# Nanobody substitutions against D,D-heptose 1,7-bisphosphate phosphatase

The target is D,D-heptose 1,7-bisphosphate phosphatase from Myxococcota.

Target sequence: MTPALFLDRDGTLIVDVGYPRDPALVEPIPGAIAALRELQAAYKLVIISNQSGIGRGLITEAEAQAVHERVVSVFDAAGVTFAGAYYCPHAPDASCRCRKPAPGLLLDAAAALGIDLQRSVMVGDKASDLAAGRAAGCGRVIGFNLDDDGDGSERVGTWSALVRCL

Starting nanobody (numbered sequentially along the chain): QVQLVESGGGLVQPRGSLRLSCAASGFTSNIQHMSWYRQAPGKEREMVSTIVIPTGSTNYSDSVKGRFTISRDNAKNTVYLHMNSLKPEDTAVYYCNAQYLFTSPWGQGTQVTVSS

In silico complex, binder last:
């Protein structure tokens, strides 16, 4: 089994535009590509994202698929390859197992891709990302550009800082 | 969107072999990976093997490594599980699963019974 870098998408990999539906608005966060080119030698890269716009009826699955495909295309053209991507489409009140802070997407990825959760890292810009990583049994959780609420979790403000601490 | 139909289950002797098939029909584009899971009586469903559809990369649970092989036939949209050196503890209902971005549909399952 191998370690993974579980990655929140909006606000971590790409600029957060809210309920994203337009692939033309996909914009990588500065430093993400360079960092992931380096990190993918040691980690399977896995996207873990809540997309409640689908369950709320604000975006279609086809629109969300197109945004995803643009994300993968932009990173792939720059030499970064994701091993998988897992999205929760549910509205916040749907009581599903997959919406972060629930760990369901990370657990599904780990089972399917043979991931060693104890050697894996969850990175995200929201407290719910860190909570999902902890609940899944990730060895580390790292807040990206996320205020410290006194929970003792690691924080970084840039992708270059993230690379240095891994 | 996709319909998954498992077949090939049955009764087999210990150290025997079986080949399971999972035929996918309907909307089959955008599948990230296909997997075999199994559920023995009184136990939770567990991953057996996964094949990543674009690349063909495979992964196996430790309990089946070296005994089972997953493969695919893209022309038929079919994934196979070649099971060798079968043991009584391999007795389970075997399920095919396809992973899309937003959903993860399941087949109906096929029973494998390894007699003692």
């Amino acid at each position: 089994m191998t370690p993974a870098l579980f990655l929140d998408r909006d606000g971590t990999l790409i600029v957060d535009v809210g309920y994203p539906r337009d692939p033309a608005l996909v914009e990588p966060i500065p430093g993400a590509i360079a960092a992931l080119r380096e990190l993918q030698a040691a980690y399977k890269l896995v996207i873990i994202s809540n997309q409640s716009g689908i369950g709320r009826g604000l975006i279609t699955e086809a629109e969300a698929q197109a945004v995803h495909e643009r994300v993968v295309s932009v990173f792939d053209a720059a030499g970064v390859t994701f091993a998988g991507a897992y999205y929760c489409p549910h509205a916040p009140d749907a009581s599903c197992r997959c919406r972060k802070p629930a760990p369901g997407l990370l657990l599904d990825a780990a089972a399917a891709l043979g991931i060693d959760l104890q050697r894996s890292v969850m990175v995200g810009d929201k407290a719910s990302d860190l909570a999902a990583g902890r609940a899944a049994g990730c060895g580390r959780v790292i807040g990206f550009n996320l205020d410290d609420d006194g929970d003792g979790s690691e924080r970084v403000g840039t992708w270059s800082a993230l690379v240095r601490c891994l | 969107q996709v319909q998954l139909v498992e077949s090939g289950g049955g009764l087999v002797q210990p150290r025997g072999s079986l080949r399971l098939s999972c035929a996918a029909s309907g909307f089959t584009s955008n599948i990230q990976h296909m997997s075999w899971y199994r559920q023995a009586p009184g136990k939770e469903r567990e991953m057996v093997s996964t094949i990543v559809i674009p690349t063909g990369s495979t992964n196996y649970s430790d309990s089946v490594k070296g005994r089972f092989t997953i493969s695919r036939d893209n022309a038929k949209n079919t994934v196979y599980l070649h099971m060798n050196s079968l043991k009584p503890e391999d007795t389970a209902v075997y399920y095919c699963n396809a992973q899309y971005l937003f959903t993860s549909p399941w087949g109906q399952g096929t029973q494998v019974t390894v007699s003692s």

All structures and substitution effects described here come from computational prediction, not from measurement.

## V52->I

V52, in the binder's CDR2, only grazes target L113. What does one more carbon do?

The substitution is predicted to stabilize the complex, and this mutant becomes the parent, the design that further substitutions build on. I52 still just brushes L113, so the contacts do not explain the gain.

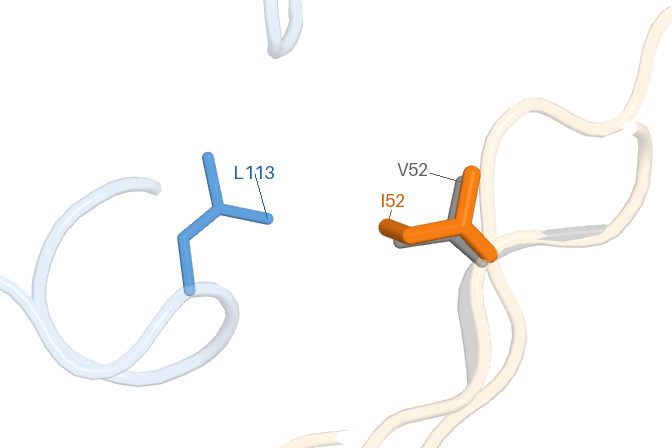
V52->I beside target L113, with the old side chain gray, the new one orange and target residues blue. The close-ups each come from a single predicted structure, whose polar contacts are dashed; some don't hold up in repeat predictions, and the text doesn't count them.

## Q99->I

The binder's Q99, in CDR3, rests against target Y86. Can a hydrophobic residue take its place?

The change is predicted to be strongly deleterious, so Q99 stays. I99 still meets Y86, as binder H33 now does, but binder F102 loses target P89. Branching close to the backbone may disturb the way CDR3 lies.

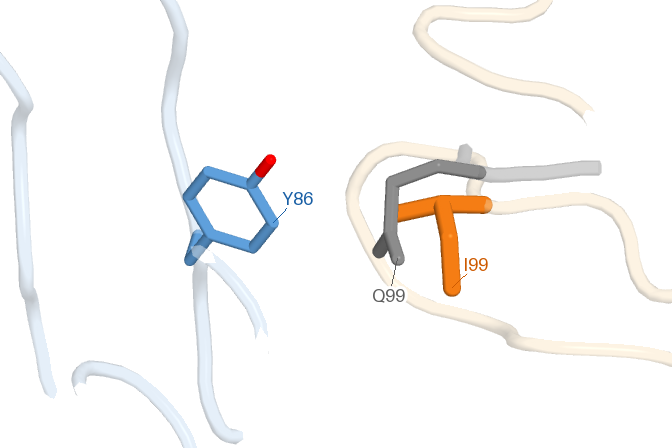
Q99->I with target Y86.

## H33->Y and L101->F

In CDR1, H33 hydrogen-bonds to target Y86. In CDR3, L101 nestles among target Q65, H68, A85 and Y87 and forms a backbone-to-backbone hydrogen bond with Y87. How do larger rings fare?

Together they are predicted to destabilize the complex greatly, and the parent stands. Y33 keeps the bond to Y86 and adds packing, but F101 loses A85 and the backbone bond. That lost pairing may matter, though either substitution could be responsible.

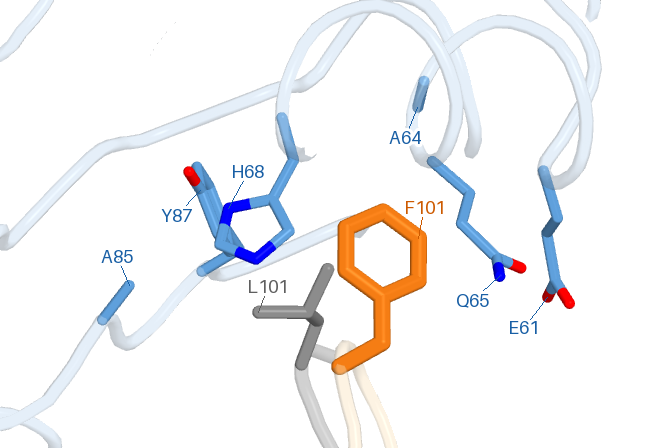
L101->F among target Q65, H68, A85 and Y87.

## F102->Y

The binder's F102, in CDR3, lies against target I54, E61, A64, Q65, Y87 and P89. What happens when its ring gains a hydroxyl?

The predicted effect is deleterious, and phenylalanine is retained. Y102 keeps I54, A64 and Y87 but loses the others. The hydroxyl probably fits poorly in this largely nonpolar site and shifts the ring.

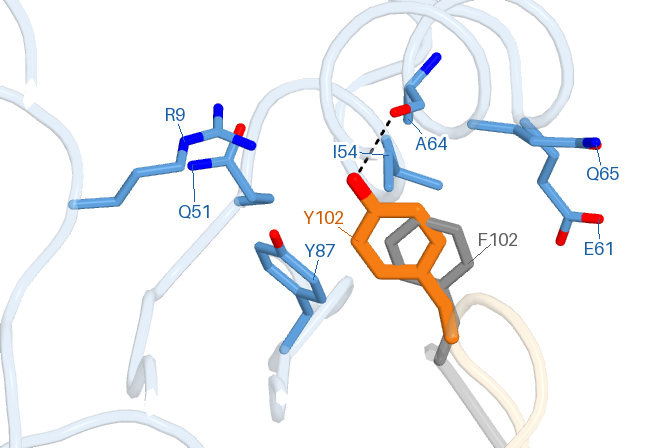
F102->Y near target I54, E61, A64, Q65 and Y87.

## Q32->V, H33->F and L101->Q

These binder residues all hydrogen-bond to one target strand: Q32 of CDR1 to the A85 backbone, H33 to Y86 and L101 to the Y87 backbone. Can all three be exchanged?

A large destabilization is predicted, and none is kept. The nanobody adopts a different pose, with V32 and F33 against target H68 and V72, and Q101 by E61 and Q65. Valine and phenylalanine side chains cannot hydrogen-bond, which may help release the strand.

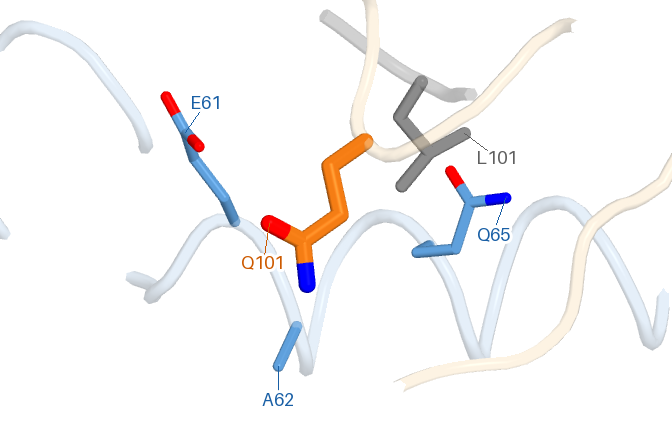
L101->Q with target E61, A62 and Q65, the old binder laid onto the new pose.

## Q32->Y

The binder's Q32 hydrogen-bonds to the backbone of target A85. Does tyrosine, also polar at its tip, serve here?

On its own, this substitution is predicted to be strongly deleterious, so Q32 remains. Y32 leans on target G84 and makes no bond to A85. A flexible amide can presumably reach the strand's edge where a rigid ring cannot.

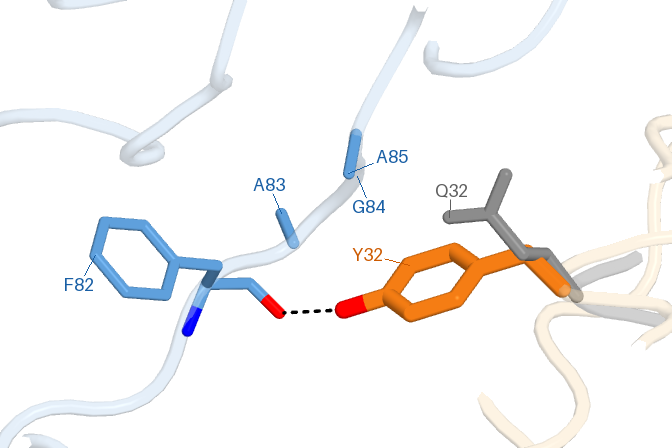
Q32->Y beside target F82, A83, G84 and A85.

## T50->D, Q99->P and L101->S

T50, in CDR2, touches target A112 and hydrogen-bonds to its backbone. Binder Q99 meets target Y86, while L101 sits by H68 and Y87. What follows from changing both loops?

The mutant is predicted to destabilize the complex severely and is dropped. No reliable binding pose emerges. A new charge, a constrained backbone and a smaller side chain could each contribute.

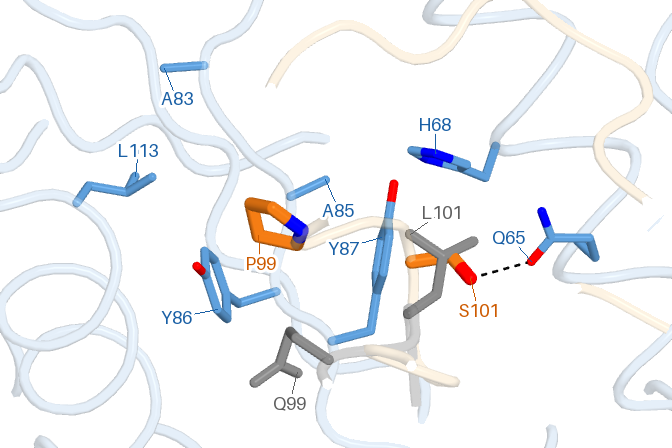
L101->S and Q99->P with target Q65, H68, A85, Y86 and Y87.

## N30->H, Q32->Y and L101->F

N30, in CDR1, lightly touches target Q65 and E69, while binder Q32 and L101 bond to the backbone of target A85 and Y87. What do three rings make of this surface?

The prediction is strongly deleterious, leaving the parent unchanged. H30 finds no lasting contact. Y32 hydrogen-bonds to target H68 and spreads over F82 to A85, and F101 packs by H68 and Y87. Both bonds to the strand's backbone are gone, and the added packing apparently cannot compensate.

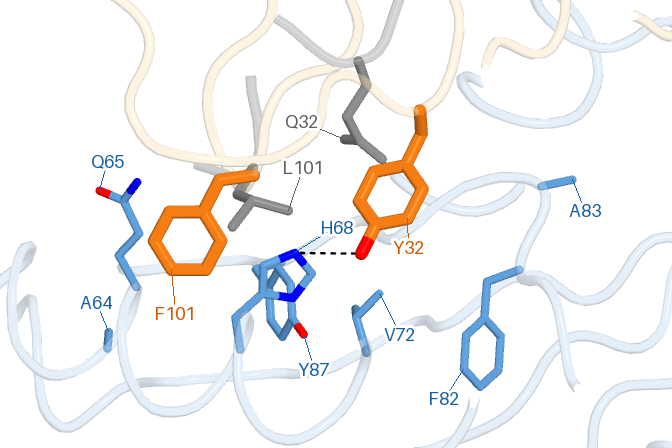
L101->F and Q32->Y near target Q65, H68, F82, A83 and Y87.

## H33->M and L101->T

The binder's H33 bonds to target Y86, and L101 fills the space between the Y87 strand and the helix bearing Q65 and H68. How do methionine and threonine compare?

This pair is predicted to destabilize the complex markedly and is set aside. M33 touches target A112 without bonding to Y86. T101 gains a hydrogen bond to Q65 but loses the backbone bond to Y87, and binder Q32 lets go of A85. Losing this hold on the strand is the likely cost.

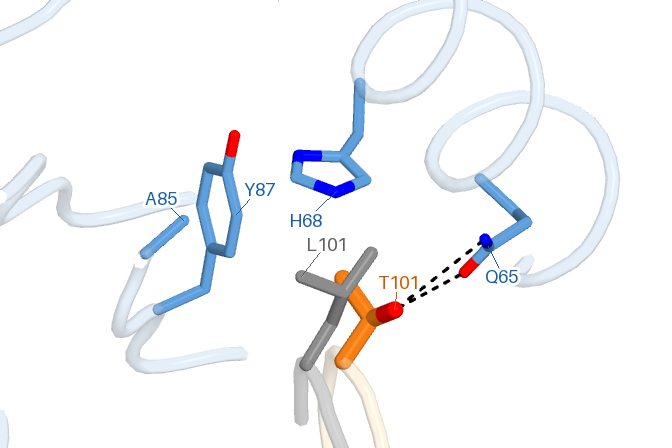
L101->T with target Q65, H68, A85 and Y87.

## T50->E, N59->F and L101->F

In CDR2, T50 bonds to the target A112 backbone and N59 skims A111 to G114. Binder L101 pairs with target Y87. Is there room for three larger residues?

The combination is predicted to be highly deleterious and is not carried forward. The nanobody has no well-defined placement, so crowding is only a guess and no single substitution can be blamed.

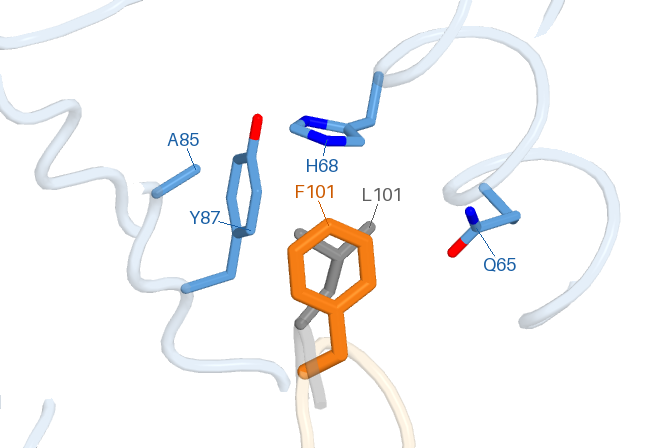
L101->F with target Q65, H68, A85 and Y87.

## P54->K and Q99->R

The binder's P54, in CDR2, has no consistent target contact, and Q99 lies on target Y86. What do two positive charges do?

They are predicted to be beneficial, and the mutant becomes the new parent. R99 keeps the packing on Y86 and forms a salt bridge with target D108. K54 makes no regular contact, and binder F102 loses target Q65. Arginine's long stem and charged tip plausibly suit a ring with an acid nearby, but K54 may share the credit.

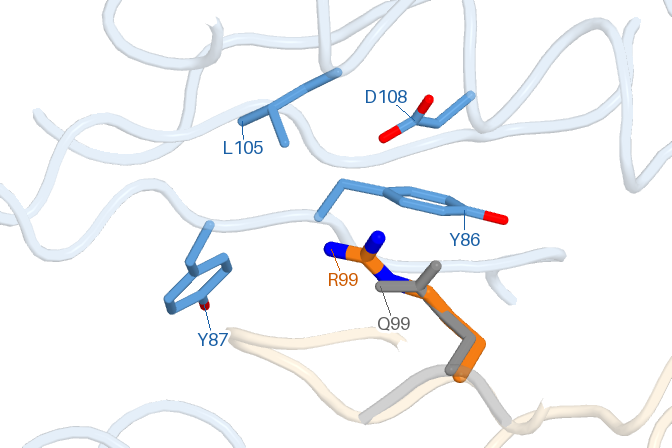
Q99->R with target Y86, Y87, L105 and D108.

## N59->T and L101->N

In this parent, binder N59 touches target L113 and hydrogen-bonds to its backbone, while L101 keeps its place by H68 and Y87. How do two small polar replacements perform?

The pair is predicted to destabilize the complex, so the parent is kept. N101 preserves the backbone pairing with Y87 and adds hydrogen bonds to target Q65, H68 and A85. T59 loses the L113 bond, and binder F102 leaves target P89. The new bonds may not repay those losses and the cost of stripping water from a polar group.

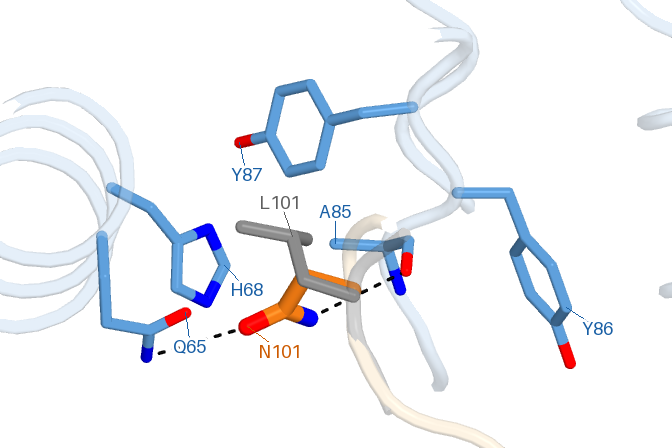
L101->N with target Q65, H68, A85, Y86 and Y87.

## N30->H and L101->W

Binder N30 now rests on target Q65, which L101 also touches along with H68, A85 and Y87. What comes of histidine and tryptophan here?

A strongly deleterious effect is predicted, and neither is adopted. Yet W101 retains leucine's contacts, including the backbone bond, and both new residues hydrogen-bond to Q65. The contacts leave this result unexplained, although the bulk could introduce strain.

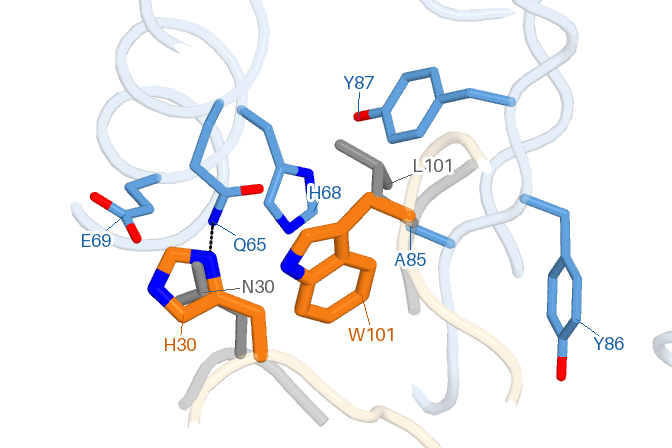
L101->W and N30->H near target Q65, H68, E69 and Y87.

## H33->Y and T50->P

Binder H33 and T50 hydrogen-bond to target Y86 and the A112 backbone, respectively. Can tyrosine and proline fill these roles?

The complex is predicted to be greatly destabilized, and the parent carries on. Y33 packs against Y86 and A112, and P50 against A112, but both hydrogen bonds disappear. So do the bonds from binder Q32 and L101 to the target strand, suggesting that the disturbance spreads across the interface.

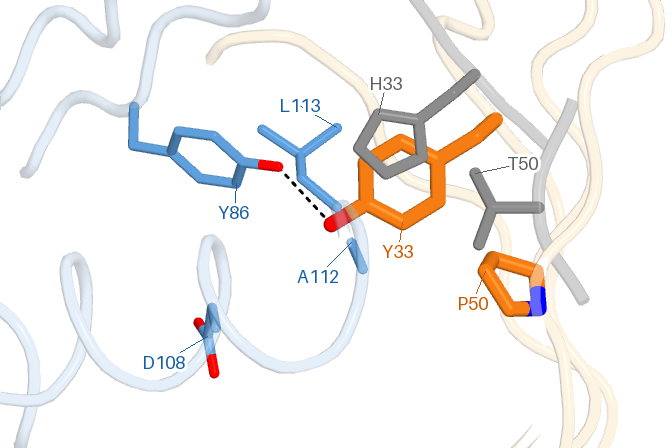
H33->Y and T50->P with target Y86, D108, A112 and L113.

## N30->R

The binder's N30 sits against target Q65, one helical turn from E69. What does a long, positive side chain change?

The substitution is predicted to be neutral, and the parent keeps N30. R30 holds on to Q65 and forms a salt bridge with E69. Such a pair, if exposed to water, may gain little over separate hydration.

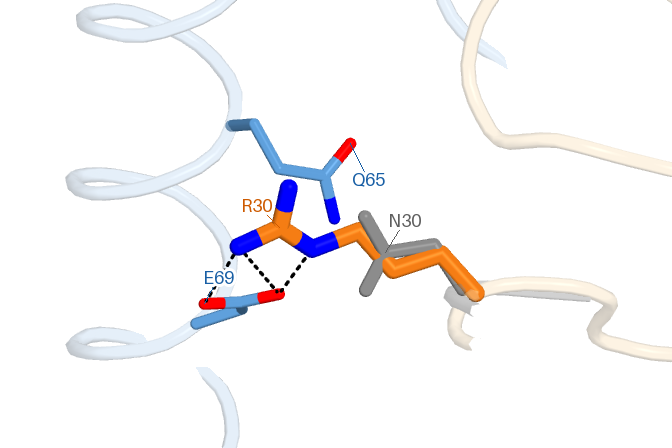
N30->R with target Q65 and E69.

## T50->L

Binder T50 both packs against target A112 and bonds to its backbone near the end of a helix. What if the side chain is purely hydrophobic?

Leucine is predicted to destabilize the complex sharply, so T50 stays. L50 still touches A112, but the hydrogen bond is lost, as is the contact between framework M47 and target A111. The site seems to favor a compact side chain with a hydroxyl.

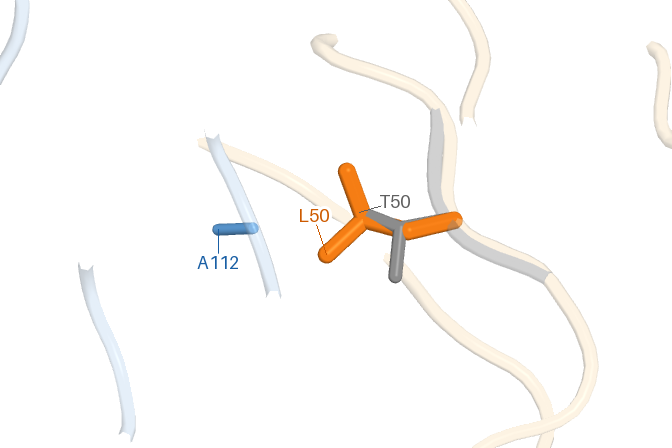
T50->L beside target A112, the old binder laid onto the new pose.

## N30->R, G56->D and Y100->L

Binder N30 touches target Q65, whereas G56 in CDR2 and Y100 in CDR3 make no persistent target contact. What is the effect of changing them together?

The trio is predicted to stabilize the complex and becomes the parent. R30 again bridges to target E69, L100 grazes A85, and D56 stays clear. Binder I52 now packs against target L113 and N59 bonds to the A112 backbone, while R99 loses its bridge to D108. Since N30->R alone is neutral, the gain probably involves one or both of the others, perhaps through loop shape.

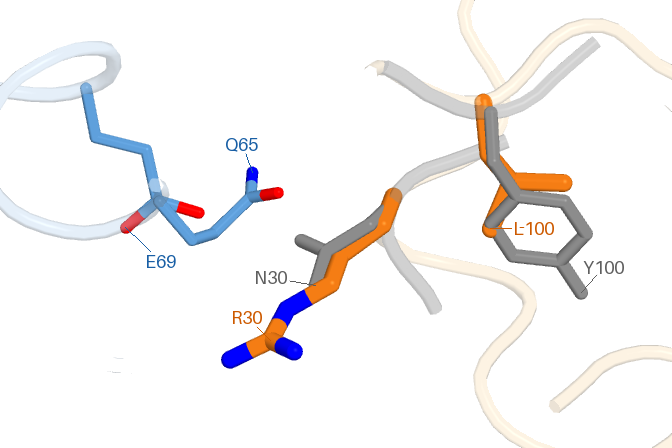
N30->R and Y100->L, with target Q65 and E69.

## N59->E, R99->D and F102->R

Binder N59 bonds to the target A112 backbone, R99 rests on Y86, and F102 sits among I54, E61, A64, Y87 and P89. How does this rearrangement of charges fare?

It is predicted to be severely deleterious, and the parent is retained. No dependable pose is found. An acid near target D108 and a charge in the phenylalanine site are both plausible causes, but they cannot be separated.

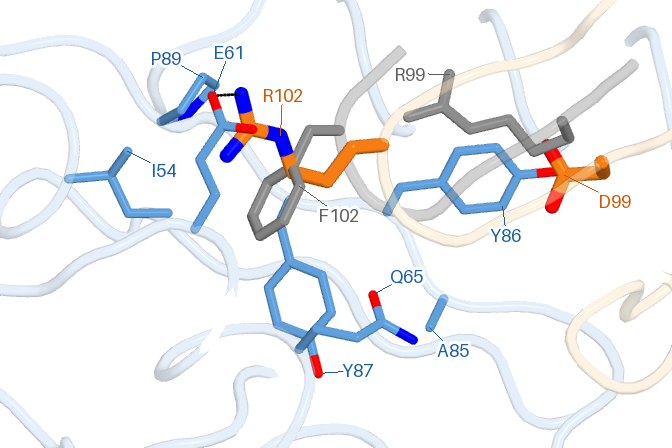
F102->R and R99->D with target I54, E61, Y86, Y87 and P89.

## The resulting design

The best design carries N30->R, V52->I, P54->K, G56->D, Q99->R and Y100->L. It is predicted to form a far more stable complex than the starting nanobody, with a confidently modelled interface in which binder K54 also makes a salt bridge with target D76.

Final sequence: QVQLVESGGGLVQPRGSLRLSCAASGFTSRIQHMSWYRQAPGKEREMVSTIIIKTDSTNYSDSVKGRFTISRDNAKNTVYLHMNSLKPEDTAVYYCNARLLFTSPWGQGTQVTVSS

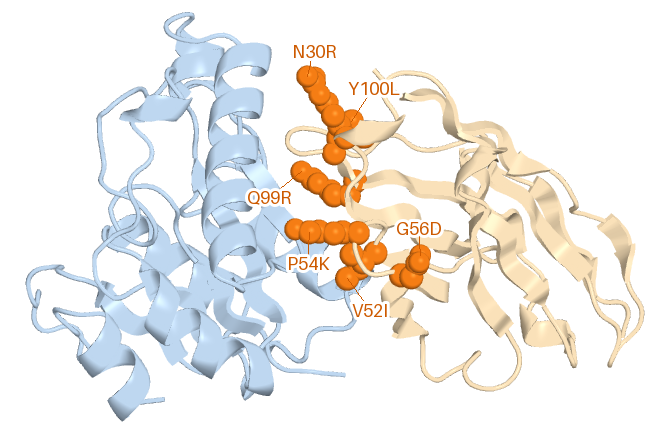
The final complex, with the target pale blue, the binder pale orange and side chains that differ from the start as orange spheres.

## What this target wants from a binder

The predictions favor a hydrogen-bonded hold on the target's A85 to Y87 strand, through glutamine at binder position 32, histidine at 33 and the backbone at 101. They favor leucine at 101 and phenylalanine at 102 for packing between that strand and the neighboring helix. Every mutant that replaces H33 or L101 fares worse, though always with other substitutions present.

At target A111 to L113, they favor a small hydrogen-bonding threonine at binder 50, with support from M47, I52 and probably N59. Position 99 appears to suit a long side chain with a polar or positive tip lying on target Y86. Positive residues at binder 30 and 54 can meet target E69 and D76, although a salt bridge alone need not help.

The clearest things to avoid, by these predictions, are tyrosine at binder 32 or 102, leucine at 50 and isoleucine at 99. More broadly, they disfavor trading hydrogen bonds to the target's backbone for extra bulk.